Q: The target is 26S proteasome non-ATPase regulatory subunit 9 from Entamoeba: MEHIKELQKERLRMEKRLEELTKYLNSPGIKDFKEVDEEGYPNPDGDMIISLRKIKHEFNCLKTDYKNLVDELTQSLYQIHEEALRYEQTNQQGEKITYDVQPLAIIKRIDSDSPAEKAGLQEGDIIIAFGGYKLKSDDKPLQKIAEITNQYTGTNGIEIDVTRKGEILRTKLYPDQYNEHPHCGFFIIPY

The starting binder is: SERRDAIIDFMIENYEDLEEVVERIGDEELKDDFYAMVAQIGIPKEDWDELYDVLQALLEEARQ

A: All structures and outcomes here are computed, not measured.

Q: Does the mutant with M to Q at position 37 gain or lose predicted affinity?

A: It loses a great deal, and no reliable pose emerges. In the baseline, M37 nestles against the target's L142, F187, I188 and I189. A polar amide probably suits this hydrophobic patch poorly.

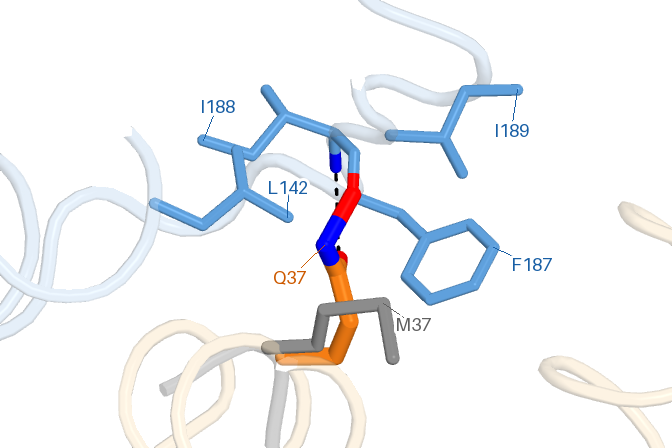
M to Q at position 37, with the old side chain gray, the new one orange, and target L142, F187, I188 and I189 blue. In every panel, a dashed line is a polar contact in that particular model; some don't hold up in repeat predictions, and the text doesn't count them.

Q: Do A to K at position 36 and M to F at position 37 make a better binder?

A: No, a far worse one by prediction, with uncertain docking. A36 lies against target L142 and Q143. Lysine may crowd that spot, or a rigid ring may fit worse than flexible methionine.

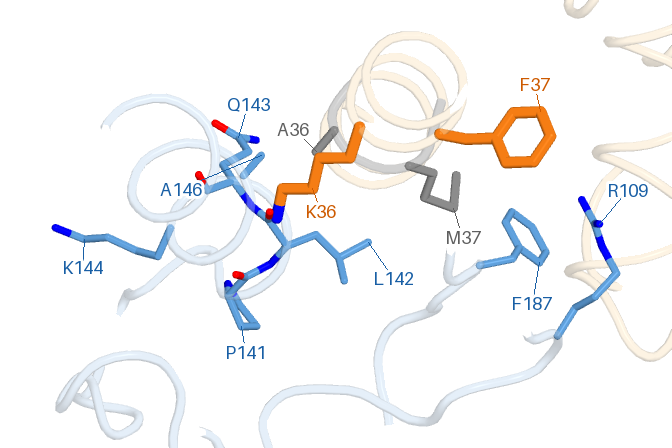
A to K at position 36 and M to F at position 37, with target L142, Q143 and F187.

Q: If the baseline acquires A to E at position 36, which way would binding move?

A: Sharply downward, the prediction says, again without a dependable pose. Alanine's spot beside target L142 seems to tolerate long, charged side chains badly.

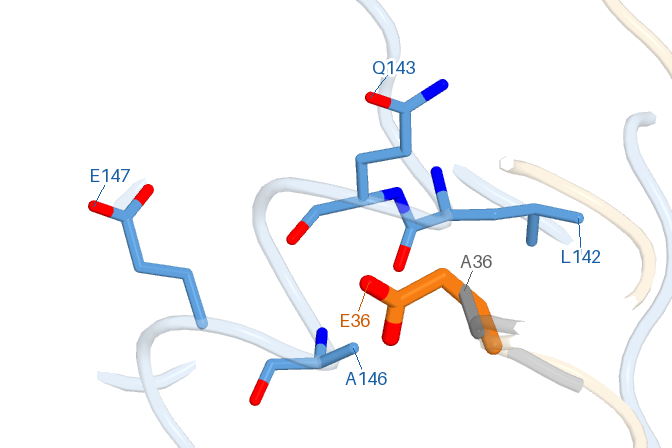
A to E at position 36, with target L142, Q143 and A146.

Q: Tell me how D to E at position 33 with K to Q at position 45 affects affinity.

A: Predicted affinity falls steeply, and the placement is unresolved. D33 touches target L142 and hydrogen-bonds to Q143, while the binder's K45 only grazes target H181. That makes the longer acid the likelier cause, though it isn't tested alone.

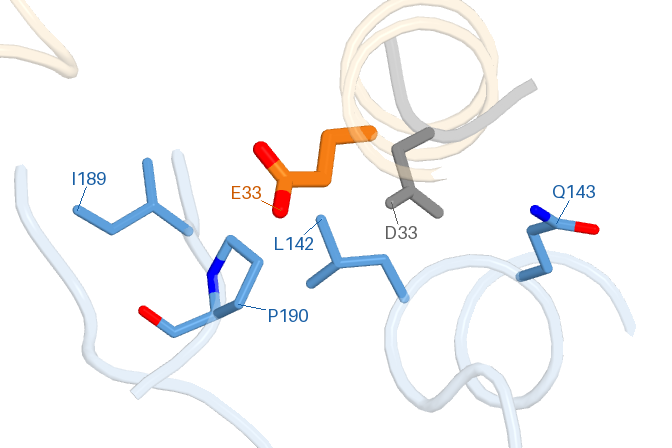
D to E at position 33, with target L142 and Q143.

Q: Does the mutant with D to E at position 32 gain or lose against the baseline?

A: It gains predicted affinity and becomes the baseline. Both acids rest against target Q143, but the binder shifts and its E13 forms a salt bridge with target R109. The benefit may therefore be indirect.

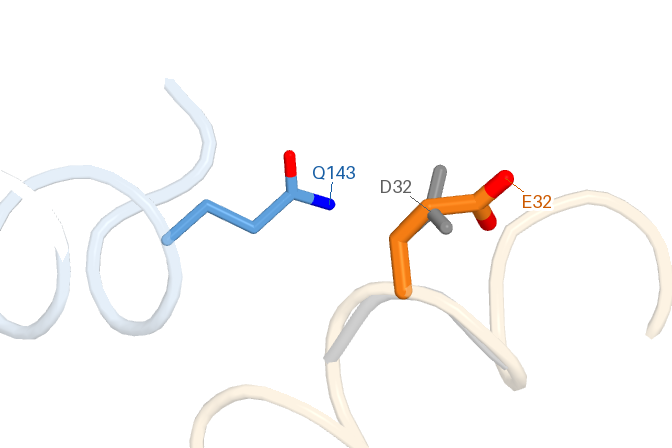
D to E at position 32, with target Q143.

Q: Do A to E at position 6 and D to E at position 17 improve the binder?

A: No, it is predicted to be worse. E6, where alanine had no lasting contact, pairs with target R109, and E17 keeps the bridge to target K108. But the binder moves, separating its E13 from R109 and its N14 from target F187, which may outweigh the new pairing.

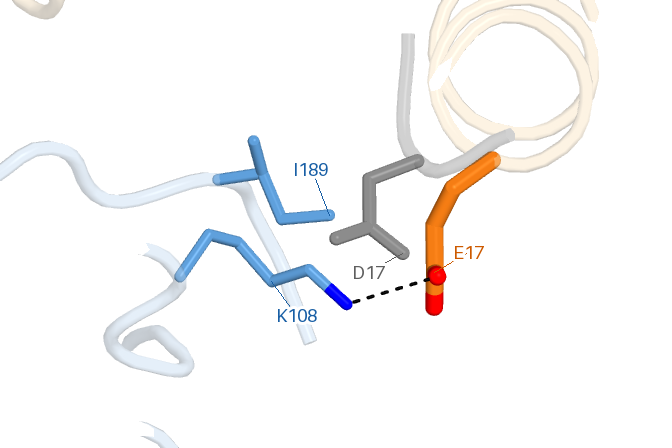
D to E at position 17, with target K108 and I189.

Q: Suppose we change E to R at position 2, I to V at position 8, L to W at position 18 and E to M at position 32. Where does binding go?

A: Downward, the model suggests. W18 lies on target I189 and P190, whereas leucine touched F187, and the binder's M37 loses target L142. M32 still meets target Q143, and positions 2 and 8 make no stable contact. The bulky ring may displace the binder, but no mutation is isolated.

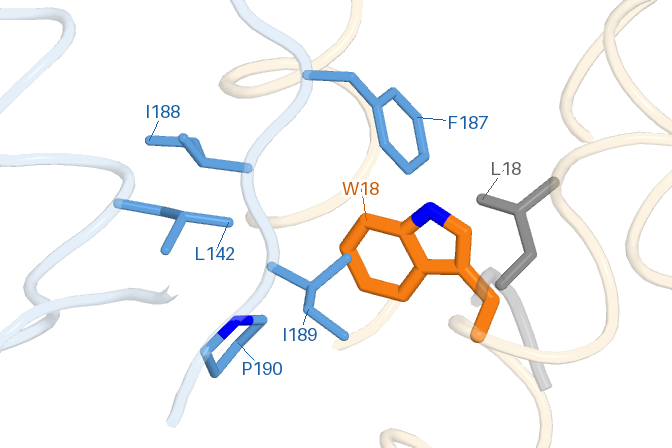
L to W at position 18, with target F187, I189 and P190.

Q: Is affinity gained or lost with R to L at position 4, R to K at position 24, Q to L at position 40 and I to N at position 41?

A: It is predicted to be lost. L40 packs against target I145, A146, T149 and I188, but cannot make glutamine's side-chain hydrogen bond to T149. K24 drops arginine's bonds to the target backbone at P190 and Y191, and the binder's E29 leaves target K140. N41 adds backbone bonds at target G185 and F186, apparently too little compensation. Position 4 stays off the interface.

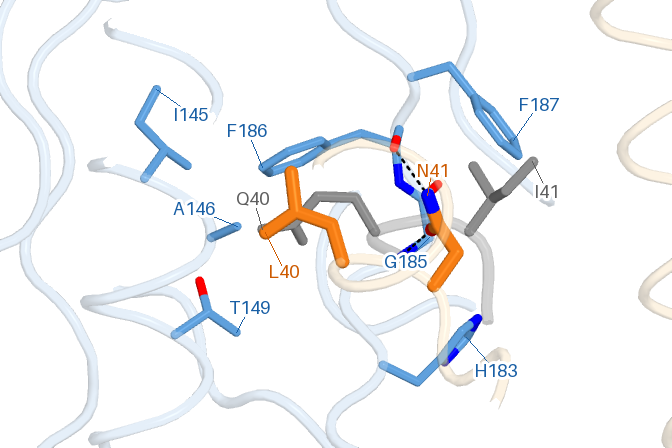
Q to L at position 40 and I to N at position 41, with target T149, G185, F186 and F187.

Q: Compared with the baseline, what happens with R to I at position 4, Y to W at position 15, R to K at position 24 and Q to G at position 40?

A: Predicted affinity drops heavily. G40 bonds to the target backbone at G185 and F186 but has no side chain to reach T149, and glycine may also loosen the second helix. K24 retains only the bond to target Y191, while positions 4 and 15 don't engage. Losing glutamine is a plausible but unproven cause.

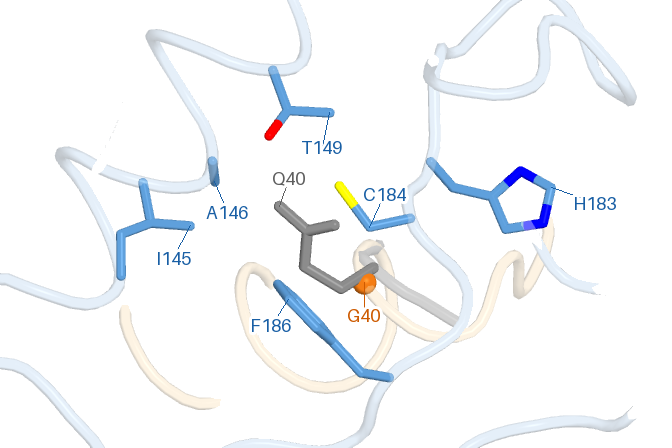
Q to G at position 40, with target T149, C184 and F186.

Q: Do I to L at position 12, D to E at position 17, E to D at position 29 and L to F at position 58 make a better binder?

A: No, it is predicted to be about the same, so the baseline stays. D29 preserves the salt bridge to target K140. E17 touches target K108 and F187 without aspartate's bridge, and positions 12 and 58 make no regular contact.

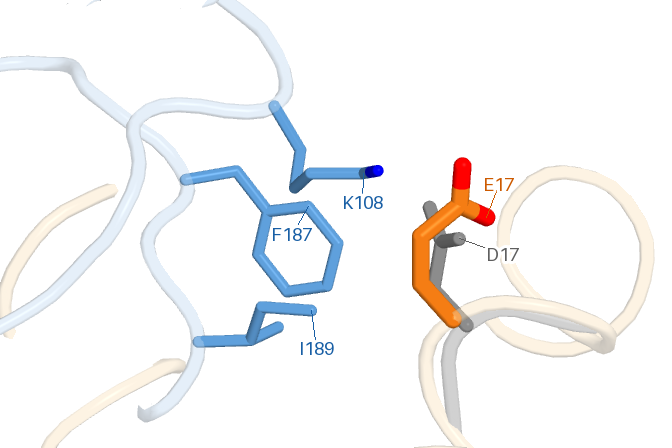
D to E at position 17, with target K108, F187 and I189.

Q: If the baseline acquires A to V at position 39 and I to N at position 41, where does binding move?

A: Far downward, by prediction. Position 39 only skims the target either way. N41 stays on target F187 and adds backbone bonds at G185 and F186, but the binder shifts, and its N14, D17 and V21 lose packing contacts. Both asparagine mutants fare poorly, hinting that F187 prefers a hydrophobic neighbor.

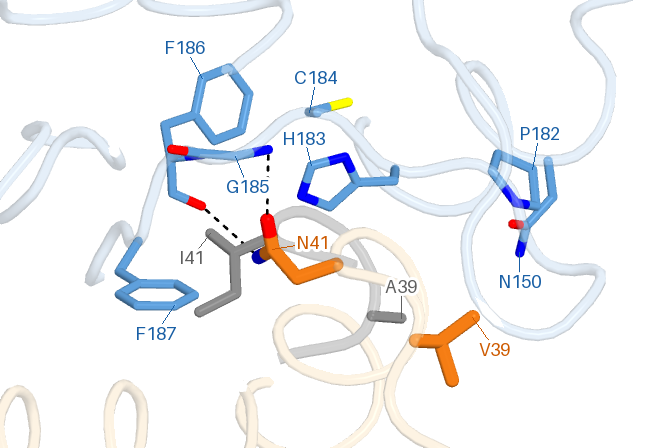
A to V at position 39 and I to N at position 41, with target G185, F186 and F187.

Q: Tell me whether D to R at position 33 with L to Q at position 58 gains affinity.

A: It is predicted to lose substantially, with no trustworthy pose. Arginine replaces the short acid bonded to target Q143 and may repel nearby K140. L58 has no consistent target contact, though replacing it could weaken the binder's fold.

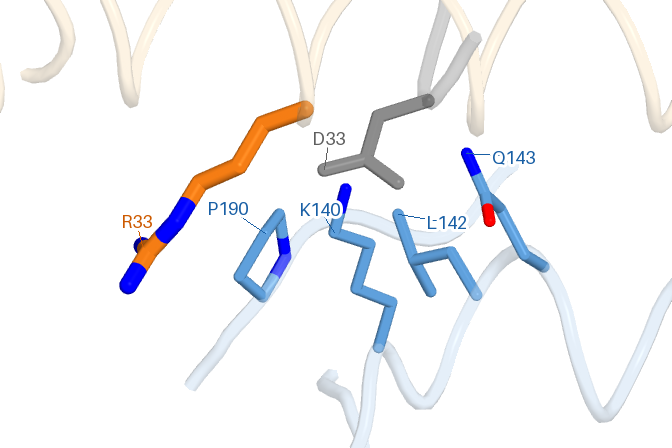
D to R at position 33, with target K140, L142 and Q143.

Q: Does D to E at position 17 alone gain or lose against the baseline?

A: It loses predicted affinity. E17 touches target K108 but gives up the salt bridge and the contact with I189. The binder's E13 and N14 also lose their partners, as when this mutation accompanied E6. Extra length seems unhelpful, although the neutral mutant containing E17 suggests context matters.

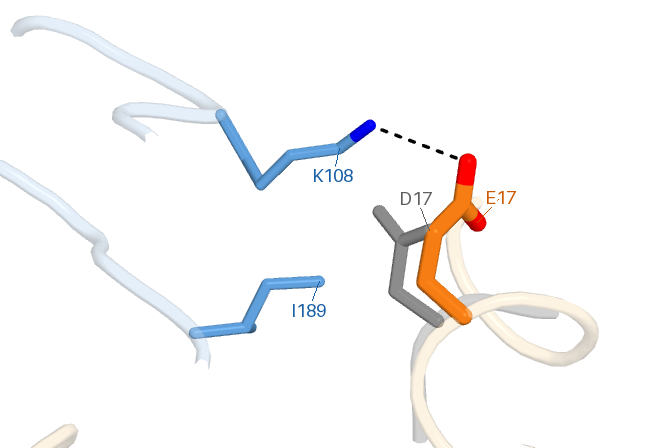
D to E at position 17, with target K108 and I189.

Q: Do L to Y at position 18, E to M at position 19, I to E at position 25 and E to M at position 32 improve the binder?

A: Yes, by prediction, and together they form the new baseline. Y18 trades target F187 for I189, and the binder resettles, its F10 reaching target K108 and I189 and its A6 backbone bonding to R109. E25 gives up isoleucine's contact with target P190, M32 stays on Q143, and M19 is uninvolved. The reseated first helix may explain the gain, but no single mutation can claim it.

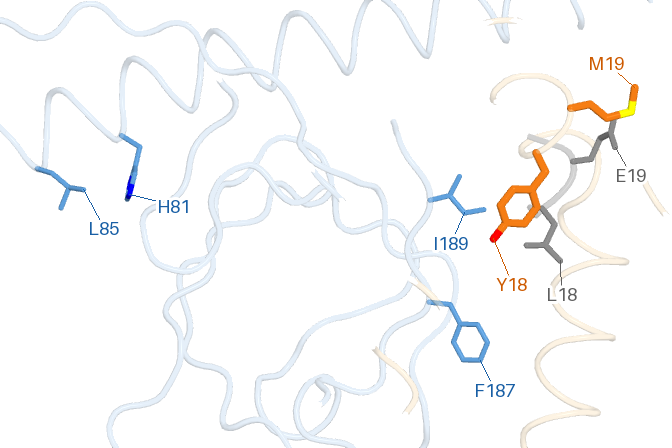
L to Y at position 18 and E to M at position 19, with target F187 and I189.

Q: Suppose we change A to P at position 6, N to E at position 14, D to P at position 17 and Y to R at position 18. Where does binding go?

A: Steeply downward in the prediction, with no clear docking. The original N14, D17 and Y18 all touch target I189, and D17 pairs with K108. The prolines probably disrupt the first helix, and new charges may suit I189 poorly.

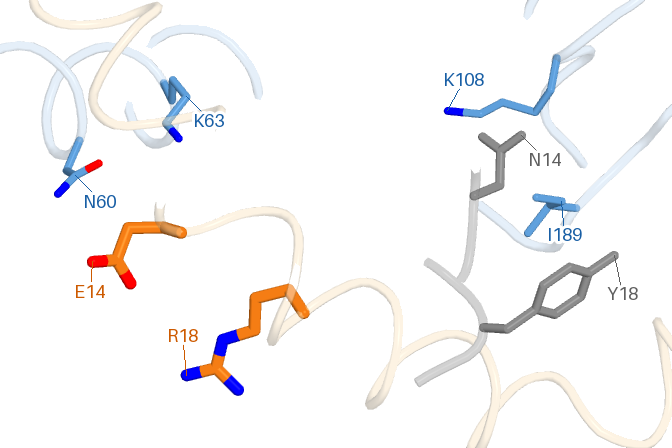
N to E at position 14 and Y to R at position 18, with target K108 and I189.

Q: Is affinity gained or lost with A to E at position 6 and M to E at position 32?

A: A large gain is predicted, and both carry forward. E6 keeps the backbone bond to target R109 and adds a salt bridge, despite the like charge of target D111 nearby. E32 stays on target Q143, adds a backbone hydrogen bond to it, and pairs with K140. Matching these positive charges plausibly helps, though each mutation's share is unknown.

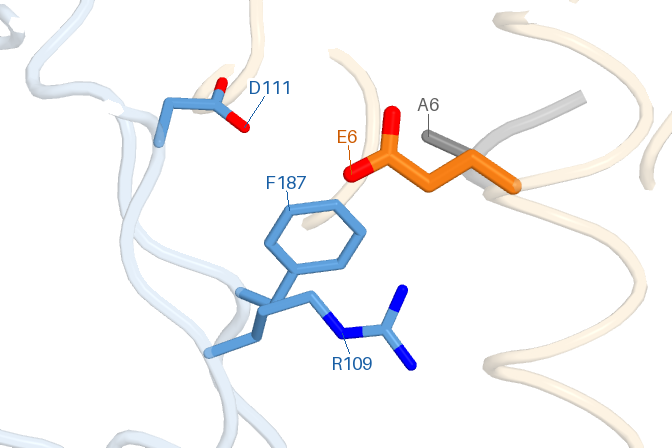
A to E at position 6, with target R109 and D111.

Q: Does the mutant with Y to D at position 18 and G to N at position 42 gain or lose against the baseline?

A: It loses heavily in predicted affinity, and its pose is uncertain. Aspartate removes the ring lying on target I189. G42, in a loop brushing target H183, may also need glycine's flexibility.

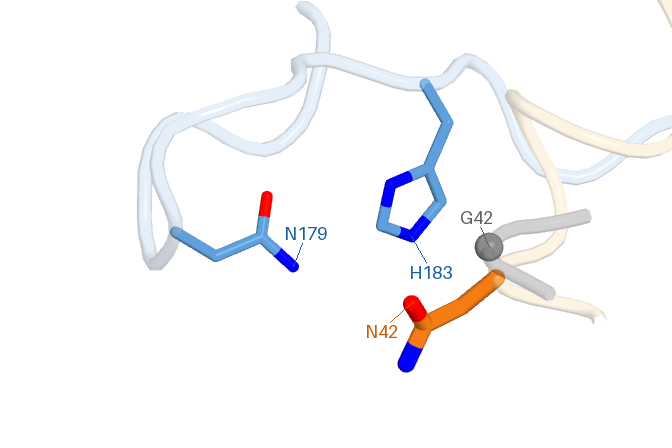
Y to D at position 18 and G to N at position 42, with target N179 and H183.

Q: Which design is best overall?

A: The one carrying E6, Y18, M19, E25 and E32, predicted to bind far better than the start: SERRDEIIDFMIENYEDYMEVVEREGDEELKEDFYAMVAQIGIPKEDWDELYDVLQALLEEARQ

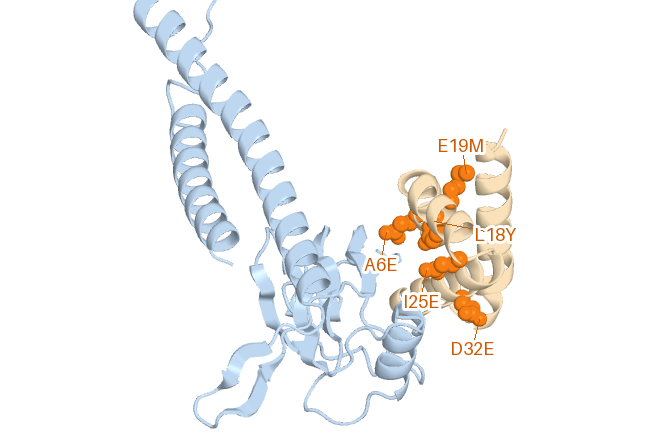
The final complex, with the target pale blue, the binder pale orange, and side chains that differ from the start as orange spheres.

Q: What does this target want from a binder?

A: The predictions favor hydrophobic cover for target F187, I188 and I189, supplied by the binder's F10, Y18, M37 and I41, with small A36 against target L142. They also favor Q40, which hydrogen-bonds to target T149 and the backbone around C184.

Acids surround this core: binder E6 and E13 for target R109, D17 for K108, and E29 and E32 for K140. Short aspartate looks preferable at positions 17 and 33.

The predictions disfavor a polar replacement for M37 and long, charged residues at 36. On weaker evidence from combined mutations, they also argue against charge at 18, replacing Q40, asparagine at 41 and prolines in the first helix.